The target is small ribosomal subunit protein uS9 from Borreliella afzelii.

Target sequence: MKKSNFSNVNLSMGTGRRKSSVARVYIREGSGNIKVNNRDFDSYIQLENLRTMALSPLVLTNTLGKYDLYINVYGGGISGQSGAIRHGISRALFELDESNKMILRSNGFLTRDSRKVERKKFGQKKARKSFQFSKR

Starting nanobody sequence: QVQLVESGGGLVQAGGSLRLSCAASGFTVSPYYMGWYRQAPGKQRELVAAIFWWGSTYYADFVEGRFTISRGNAKNTVYLQMNSLSVEDTAVYYCATFGFDSSRRPRMYWGQGTQVTVSS

Predicted complex (target, then binder):
Amino acid sequence: MKKSNFSNVNLSMGTGRRKSSVARVYIREGSGNIKVNNRDFDSYIQLENLRTMALSPLVLTNTLGKYDLYINVYGGGISGQSGAIRHGISRALFELDESNKMILRSNGFLTRDSRKVERKKFGQKKARKSFQFSKR
Amino acid sequence: QVQLVESGGGLVQAGGSLRLSCAASGFTVSPYYMGWYRQAPGKQRELVAAIFWWGSTYYADFVEGRFTISRGNAKNTVYLQMNSLSVEDTAVYYCATFGFDSSRRPRMYWGQGTQVTVSS
Repeated sequence: MKKSNFSNVNLSMGTGRRKSSVARVYIREGSGNIKVNNRDFDSYIQLENLRTMALSPLVLTNTLGKYDLYINVYGGGISGQSGAIRHGISRALFELDESNKMILRSNGFLTRDSRKVERKKFGQKKARKSFQFSKR
Repeated sequence: QVQLVESGGGLVQAGGSLRLSCAASGFTVSPYYMGWYRQAPGKQRELVAAIFWWGSTYYADFVEGRFTISRGNAKNTVYLQMNSLSVEDTAVYYCATFGFDSSRRPRMYWGQGTQVTVSS
């Protein structure tokens, strides 16, 4: 059966980045189908932990299954691409509905998180504040 | 079929504590995400706390350090320790997880909810 031309309308778009990976995410009306580089999401990302990471913004905003997503991603490996997809989805969701802003911002989904682990436990009480004064 | 069963709700005085539990069953693959959401009368359902199997946790701003989400020994069990409760915490609390349906679309799975009522 022929589909309506409904699917050609993008409700929002977001670009995400992680390491050398870049993802462009387009949100459209639909029923939860997700394509990555023209392949089914679960065929493209096969590890369950990476699937969960990539889709976590949809989970936390309670929008999973409500839209179709079309995603173009390039560069890096599958782990970096999954992070770029997460970031791109987050930015697209923010553009779609500002009520998502608080949960996405509070959980760090709107920024690229290239390195989050800063272990003060390695004995440097002079981590950021003690070693180099904030002007950095 | 996927089932989520919450327990531990009830009536408690302001300043008190409750511990909610949730058990998930019916998955072919254990979940990598579990979360607690709440809905007060006339309000939208909102995230309270979430945990991912790799250890990351997330809390809504209104939690203000009062609640702690944790996993049980099995990947399908999650707890929410709620301390310093106030009347604004009165709501139905829902456990949730995510998975893929038979059409390979991702979807959320919800429990039936447990009532938490905080009296002044």

The structures and binding changes described here are a computer's predictions, not laboratory observations.

The first mutant combined P31→D and P106→V (residues are numbered sequentially along each chain), and it outperformed the starting nanobody in silico. In CDR3, V106 gave up proline's contact with target L55, kept I34 and L64, and formed a backbone hydrogen bond with target G32. Proline has no backbone NH to donate, so valine may suit this spot better. Position 31 in CDR1 made no lasting contact either way, but the binder shifted and its W53 reached target N49 and T52. With both edits, this became the template for further mutants.

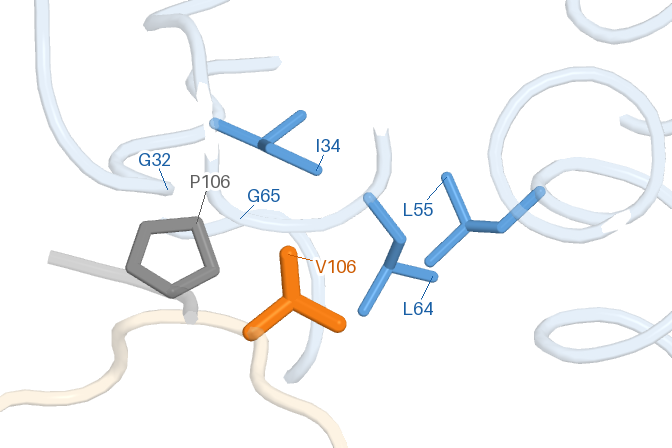
P106→V near target G32, I34 and L64, with the old side chain in gray, the new one in orange and target residues in blue. The close-ups each come from a single predicted structure, whose polar contacts are dashed; the text goes by what most predictions agree on, which may be fewer bonds.

Y58→M with R104→H performed about as well as the template in silico and was not kept. In CDR3, R104 had formed salt bridges with target D40 and D42, whereas histidine rested against both and hydrogen-bonded to D42. In CDR2, M58 stayed on target L60 and traded I103 for N107. Those salt bridges appeared to be replaceable.

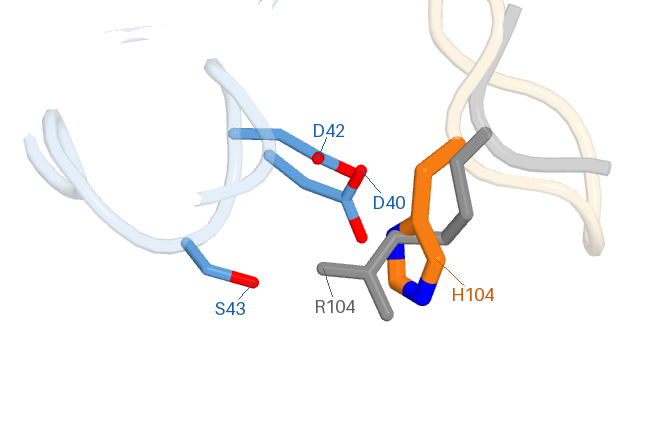
R104→H beside target D40, D42 and S43.

The mutant carrying F27→K and F100→N underperformed badly in silico. No reliable binding arrangement emerged, leaving only the old contacts as clues. F27 in CDR1 had no regular partner, but F100 in CDR3 lay against target F41, D42 and L55. A small, polar asparagine would probably cover that partly greasy patch poorly.

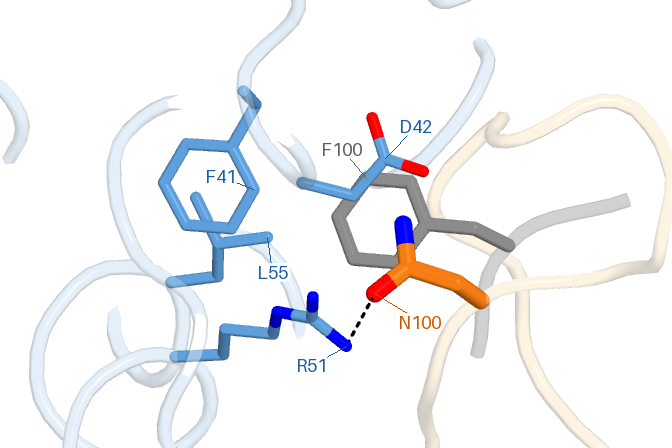
F100→N with target F41, D42, R51 and L55.

Pairing V106→I with M108→Y probably underperformed in silico. Both CDR3 positions kept their partners: I106 retained the backbone bond to target G32 and added L55, and Y108 sat on target L64 as methionine had. The binder moved, taking its framework L47 off target L60, but the contacts offered no clear explanation.

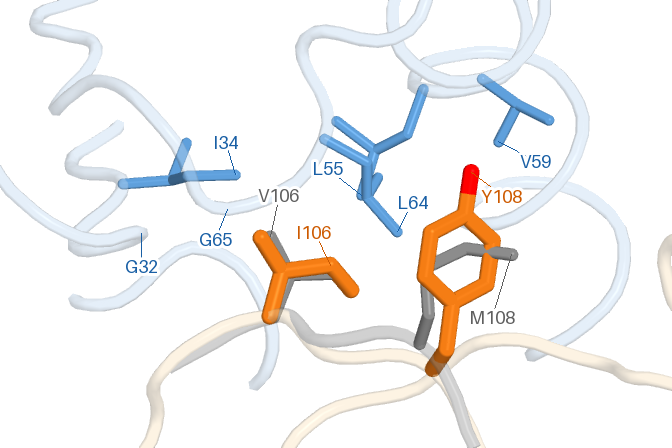
V106→I and M108→Y among target G32, I34, L55, V59 and L64.

F27→I and S56→V together made no appreciable difference in silico. Binder position 27 stayed out of the interface, while valine gave CDR2 position 56 a contact with target K120 that serine lacked. Binder L47 again left target L60, and the template remained unchanged.

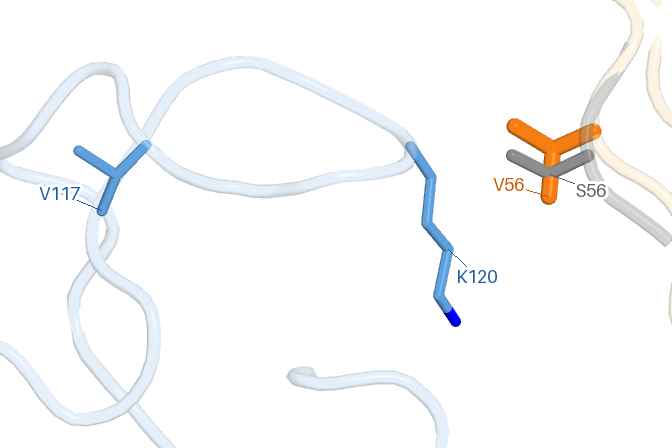
S56→V near target V117 and K120.

With Y33→R and W53→Q, the nanobody underperformed by a wide margin in silico and could not be placed confidently on the target. Y33 in CDR1 had leaned on target V59. W53 in CDR2 had touched target N49, T52 and F122 and hydrogen-bonded to the N49 backbone. Exchanging both rings for flexible polar chains likely removed useful packing.

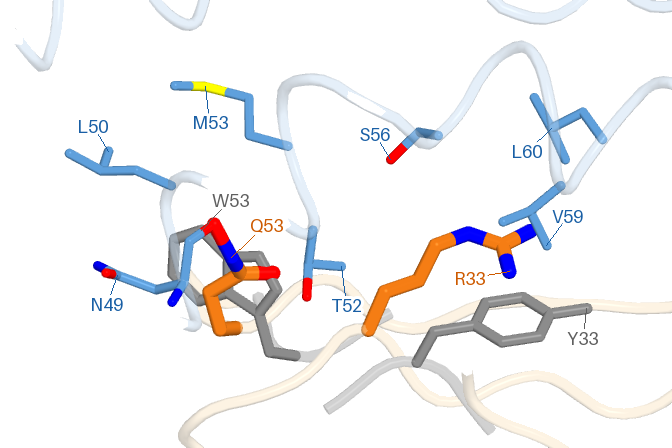
W53→Q and Y33→R with target N49, T52, M53 and V59.

Next came W54→M with F98→L, which underperformed in silico. F98 in CDR3 had spanned target T52, L55, V59 and L64, but leucine only grazed V59 and L64. In CDR2, position 54 lost target M53 and merely brushed R136. Both replacements were hydrophobic, suggesting that size and shape mattered too.

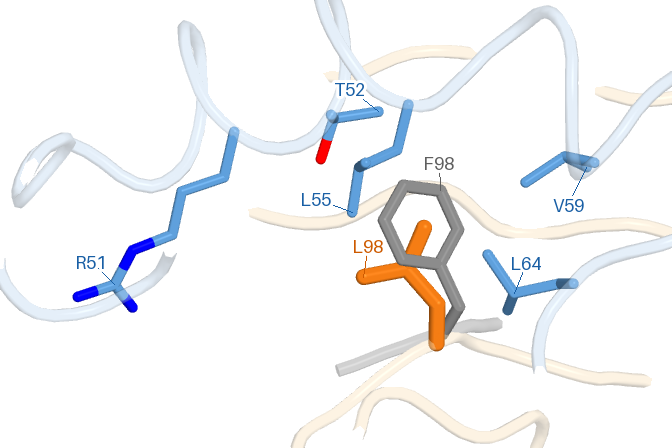
F98→L facing target T52, L55, V59 and L64.

F52→L plus S102→N also underperformed the template in silico. In CDR2, F52 had covered target S56 and L60, while leucine reached only L60. In the shifted complex, binder W53 lost its hydrogen bond to target N49. Position 102 in CDR3 had no consistent contact before or after, so the missing ring was the likelier cause.

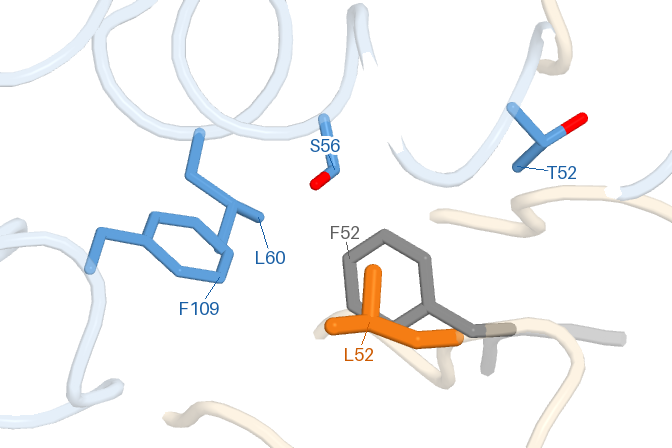
F52→L near target T52, S56, L60 and F109.

The combination of Y32→M and G99→F underperformed in silico. M32 in CDR1 kept tyrosine's contact with target E48, and both new side chains met target F131, so the contacts did not account for the decline. One possibility is that CDR3 needed glycine's backbone freedom at position 99.

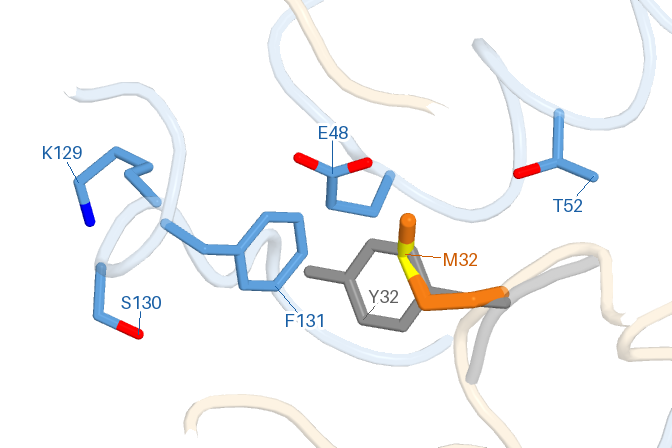
Y32→M with target E48, T52 and F131.

A mutant bearing S56→L and F98→Y underperformed in silico as well. Binder L56 only skimmed target E118. Y98 held target V59 and L64 but lost T52 and L55, and the binder's new position cost its W54 the contact with target M53. Tyrosine's hydroxyl may have been unwelcome on this largely nonpolar surface.

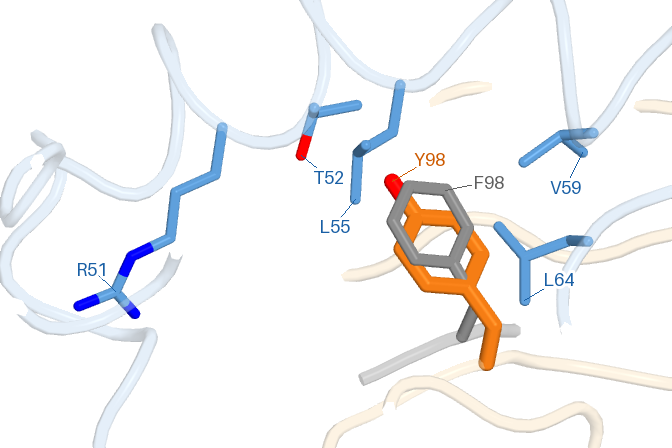
F98→Y facing target T52, L55, V59 and L64.

When S56→E accompanied R104→N, the result underperformed in silico. Binder E56 found no stable partner. N104 hydrogen-bonded to target D40, but arginine's salt bridges and its bond to target S43 were gone. Since histidine had been tolerated here without salt bridges, losing touch with target D42 may have mattered more than losing the charge.

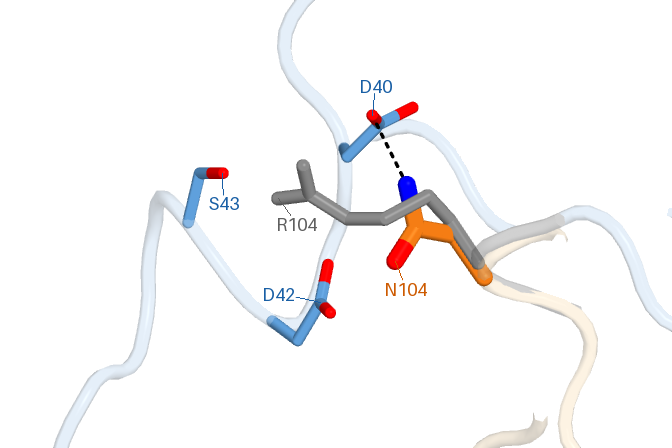
R104→N beside target D40, D42 and S43.

F100→E with R105→H underperformed severely in silico, yielding no trustworthy complex. In the template, R105 of CDR3 lay against target G32. Glutamate at binder position 100 would put a negative charge beside target D42 and the nonpolar F41 and L55, a plausible mismatch, though the edits were not tested separately.

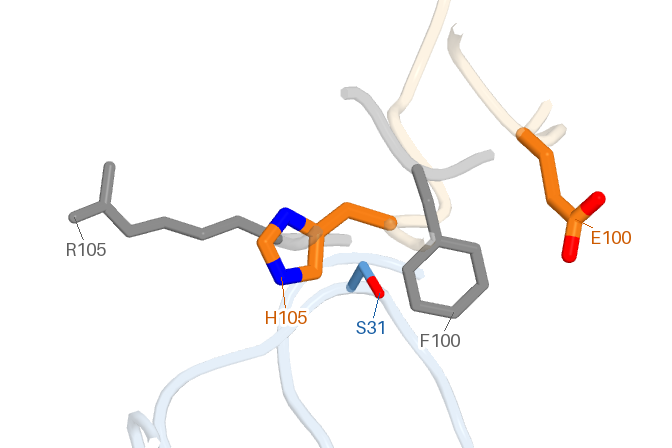
R105→H and F100→E with target S31, the old binder overlaid on the new pose.

Y32→R combined with R104→H outperformed the template in silico. Where tyrosine had simply touched target E48, R32 added a salt bridge. H104 again lay against target D40 and D42 and hydrogen-bonded to D42. Because R104→H had been neutral alongside Y58→M, the new charge pair was the likelier source of the gain, although it was never tried alone. Both edits entered the template.

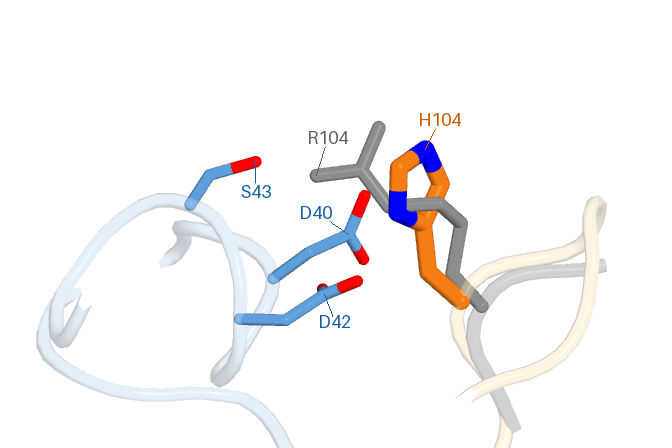
R104→H with target D40, D42 and S43.

Against this new template, D31→L with Y33→M came out about level in silico and was set aside. Leucine, like aspartate, only brushed target E48, N49 and T52. M33 kept the contact with target V59 but lost a backbone hydrogen bond to T52, suggesting that a nonpolar side chain could serve there without a ring.

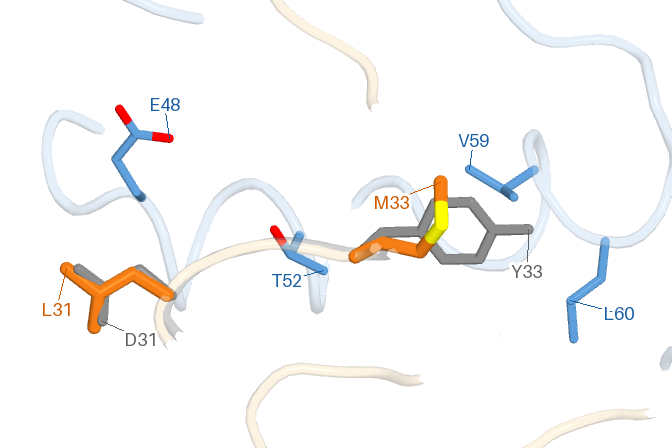
Y33→M and D31→L near target E48, T52, V59 and L60.

The D31→H and F100→K mutant greatly underperformed in silico, and its position on the target was uncertain. Binder D31 had been peripheral, whereas F100 had sat on target F41, D42 and L55. Even a charge complementary to D42 apparently could not stand in for the ring.

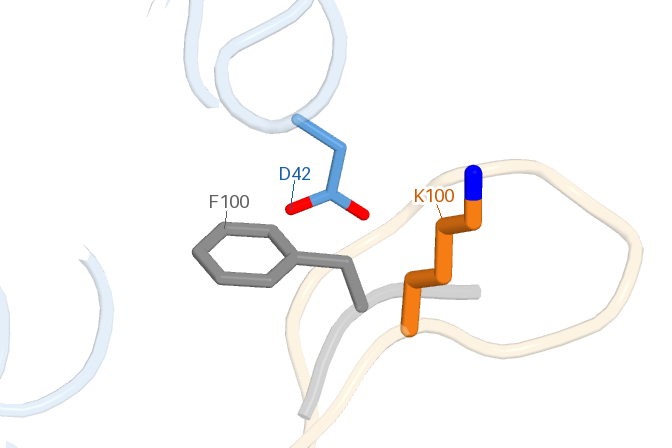
F100→K with target D42, the old binder overlaid on the new pose.

D31→Y and Y58→L roughly matched the template in silico and were not carried forward. Binder Y31 remained at the fringe. L58 kept target L60 and added F122, G123 and K126, while binder F52 lost target S56 and binder R105 lost its bond to target S31. The gains and losses may have cancelled.

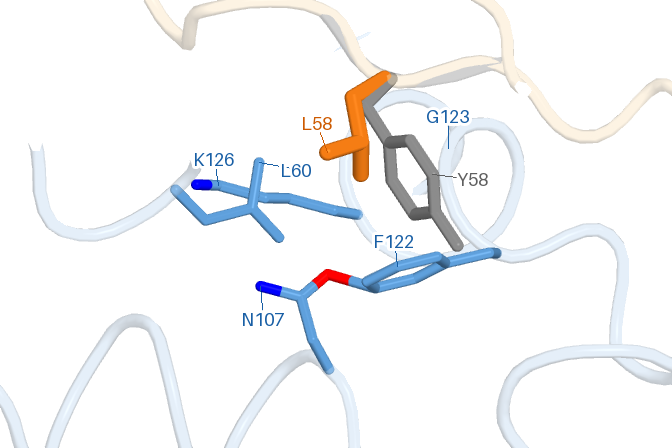
Y58→L with target L60, F122, G123 and K126, the old binder overlaid on the new pose.

With Y33→F and W53→H, the mutant outperformed the template in silico and replaced it. F33 stayed on target V59, though the backbone bond to T52 disappeared. H53 kept target N49 and T52, added M53, and made a hydrogen bond to the N49 backbone that tryptophan had made in the earlier template but not in this one. The smaller ring may have fitted better, but either edit could have contributed.

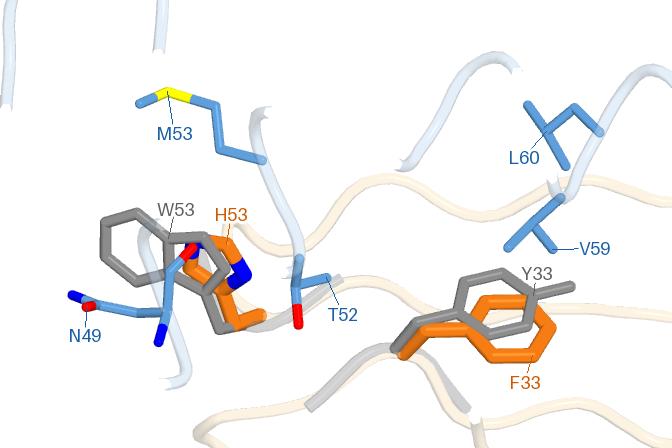
W53→H and Y33→F with target N49, T52, M53 and V59.

F98→E together with M108→E underperformed drastically in silico, with no dependable bound structure. F98 had covered target T52, L55, V59 and L64, and M108 had also rested on L64. Burying carboxylates against this hydrophobic patch would probably cost them their hydration with little in return.

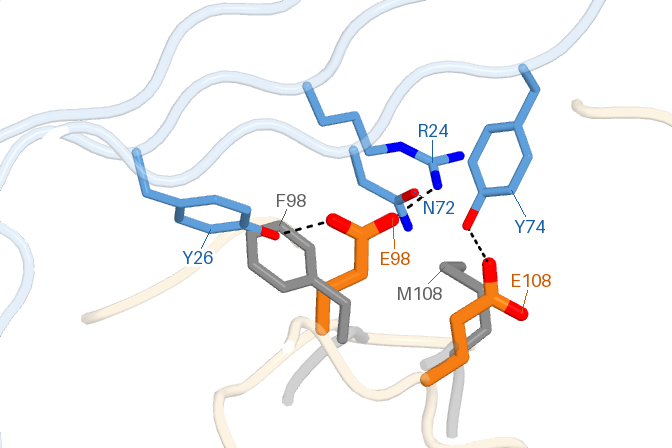
F98→E and M108→E with target R24, Y26, N72 and Y74, the old binder overlaid on the new pose.

The best design overall carried P31→D, Y32→R, Y33→F, W53→H, R104→H and P106→V. It far outperformed the starting nanobody in silico, and its interface was predicted with confidence.

Final sequence: QVQLVESGGGLVQAGGSLRLSCAASGFTVSDRFMGWYRQAPGKQRELVAAIFHWGSTYYADFVEGRFTISRGNAKNTVYLQMNSLSVEDTAVYYCATFGFDSSHRVRMYWGQGTQVTVSS

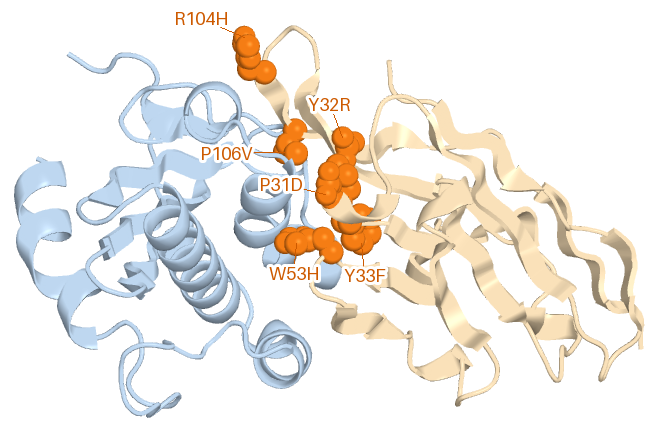
The whole final complex, with the target in pale blue, the binder in pale orange and side chains that differ from the start as orange spheres.

For this target, the predictions favored an aromatic core: binder F98 on target T52, L55, V59 and L64, and binder F100 on target F41, D42 and L55. Binder F52 and W54 extended that cover around target S56. Nonpolar side chains suited binder position 33, against target V59, and positions 106 and 108, against target L64, with V106 also pairing its backbone with target G32.

Around the core, the predictions favored well-placed polar groups: binder R32 opposite target E48, H53 at the backbone of target N49, and H104 at target D42. Binder positions 31 and 58 tolerated variety. Since edits came in pairs, rules for single positions remain inferences. Still, the predictions argued against shrinking the core rings or adding a hydroxyl at binder position 98, and most strongly against charged or strongly polar side chains at 33, 98 and 100.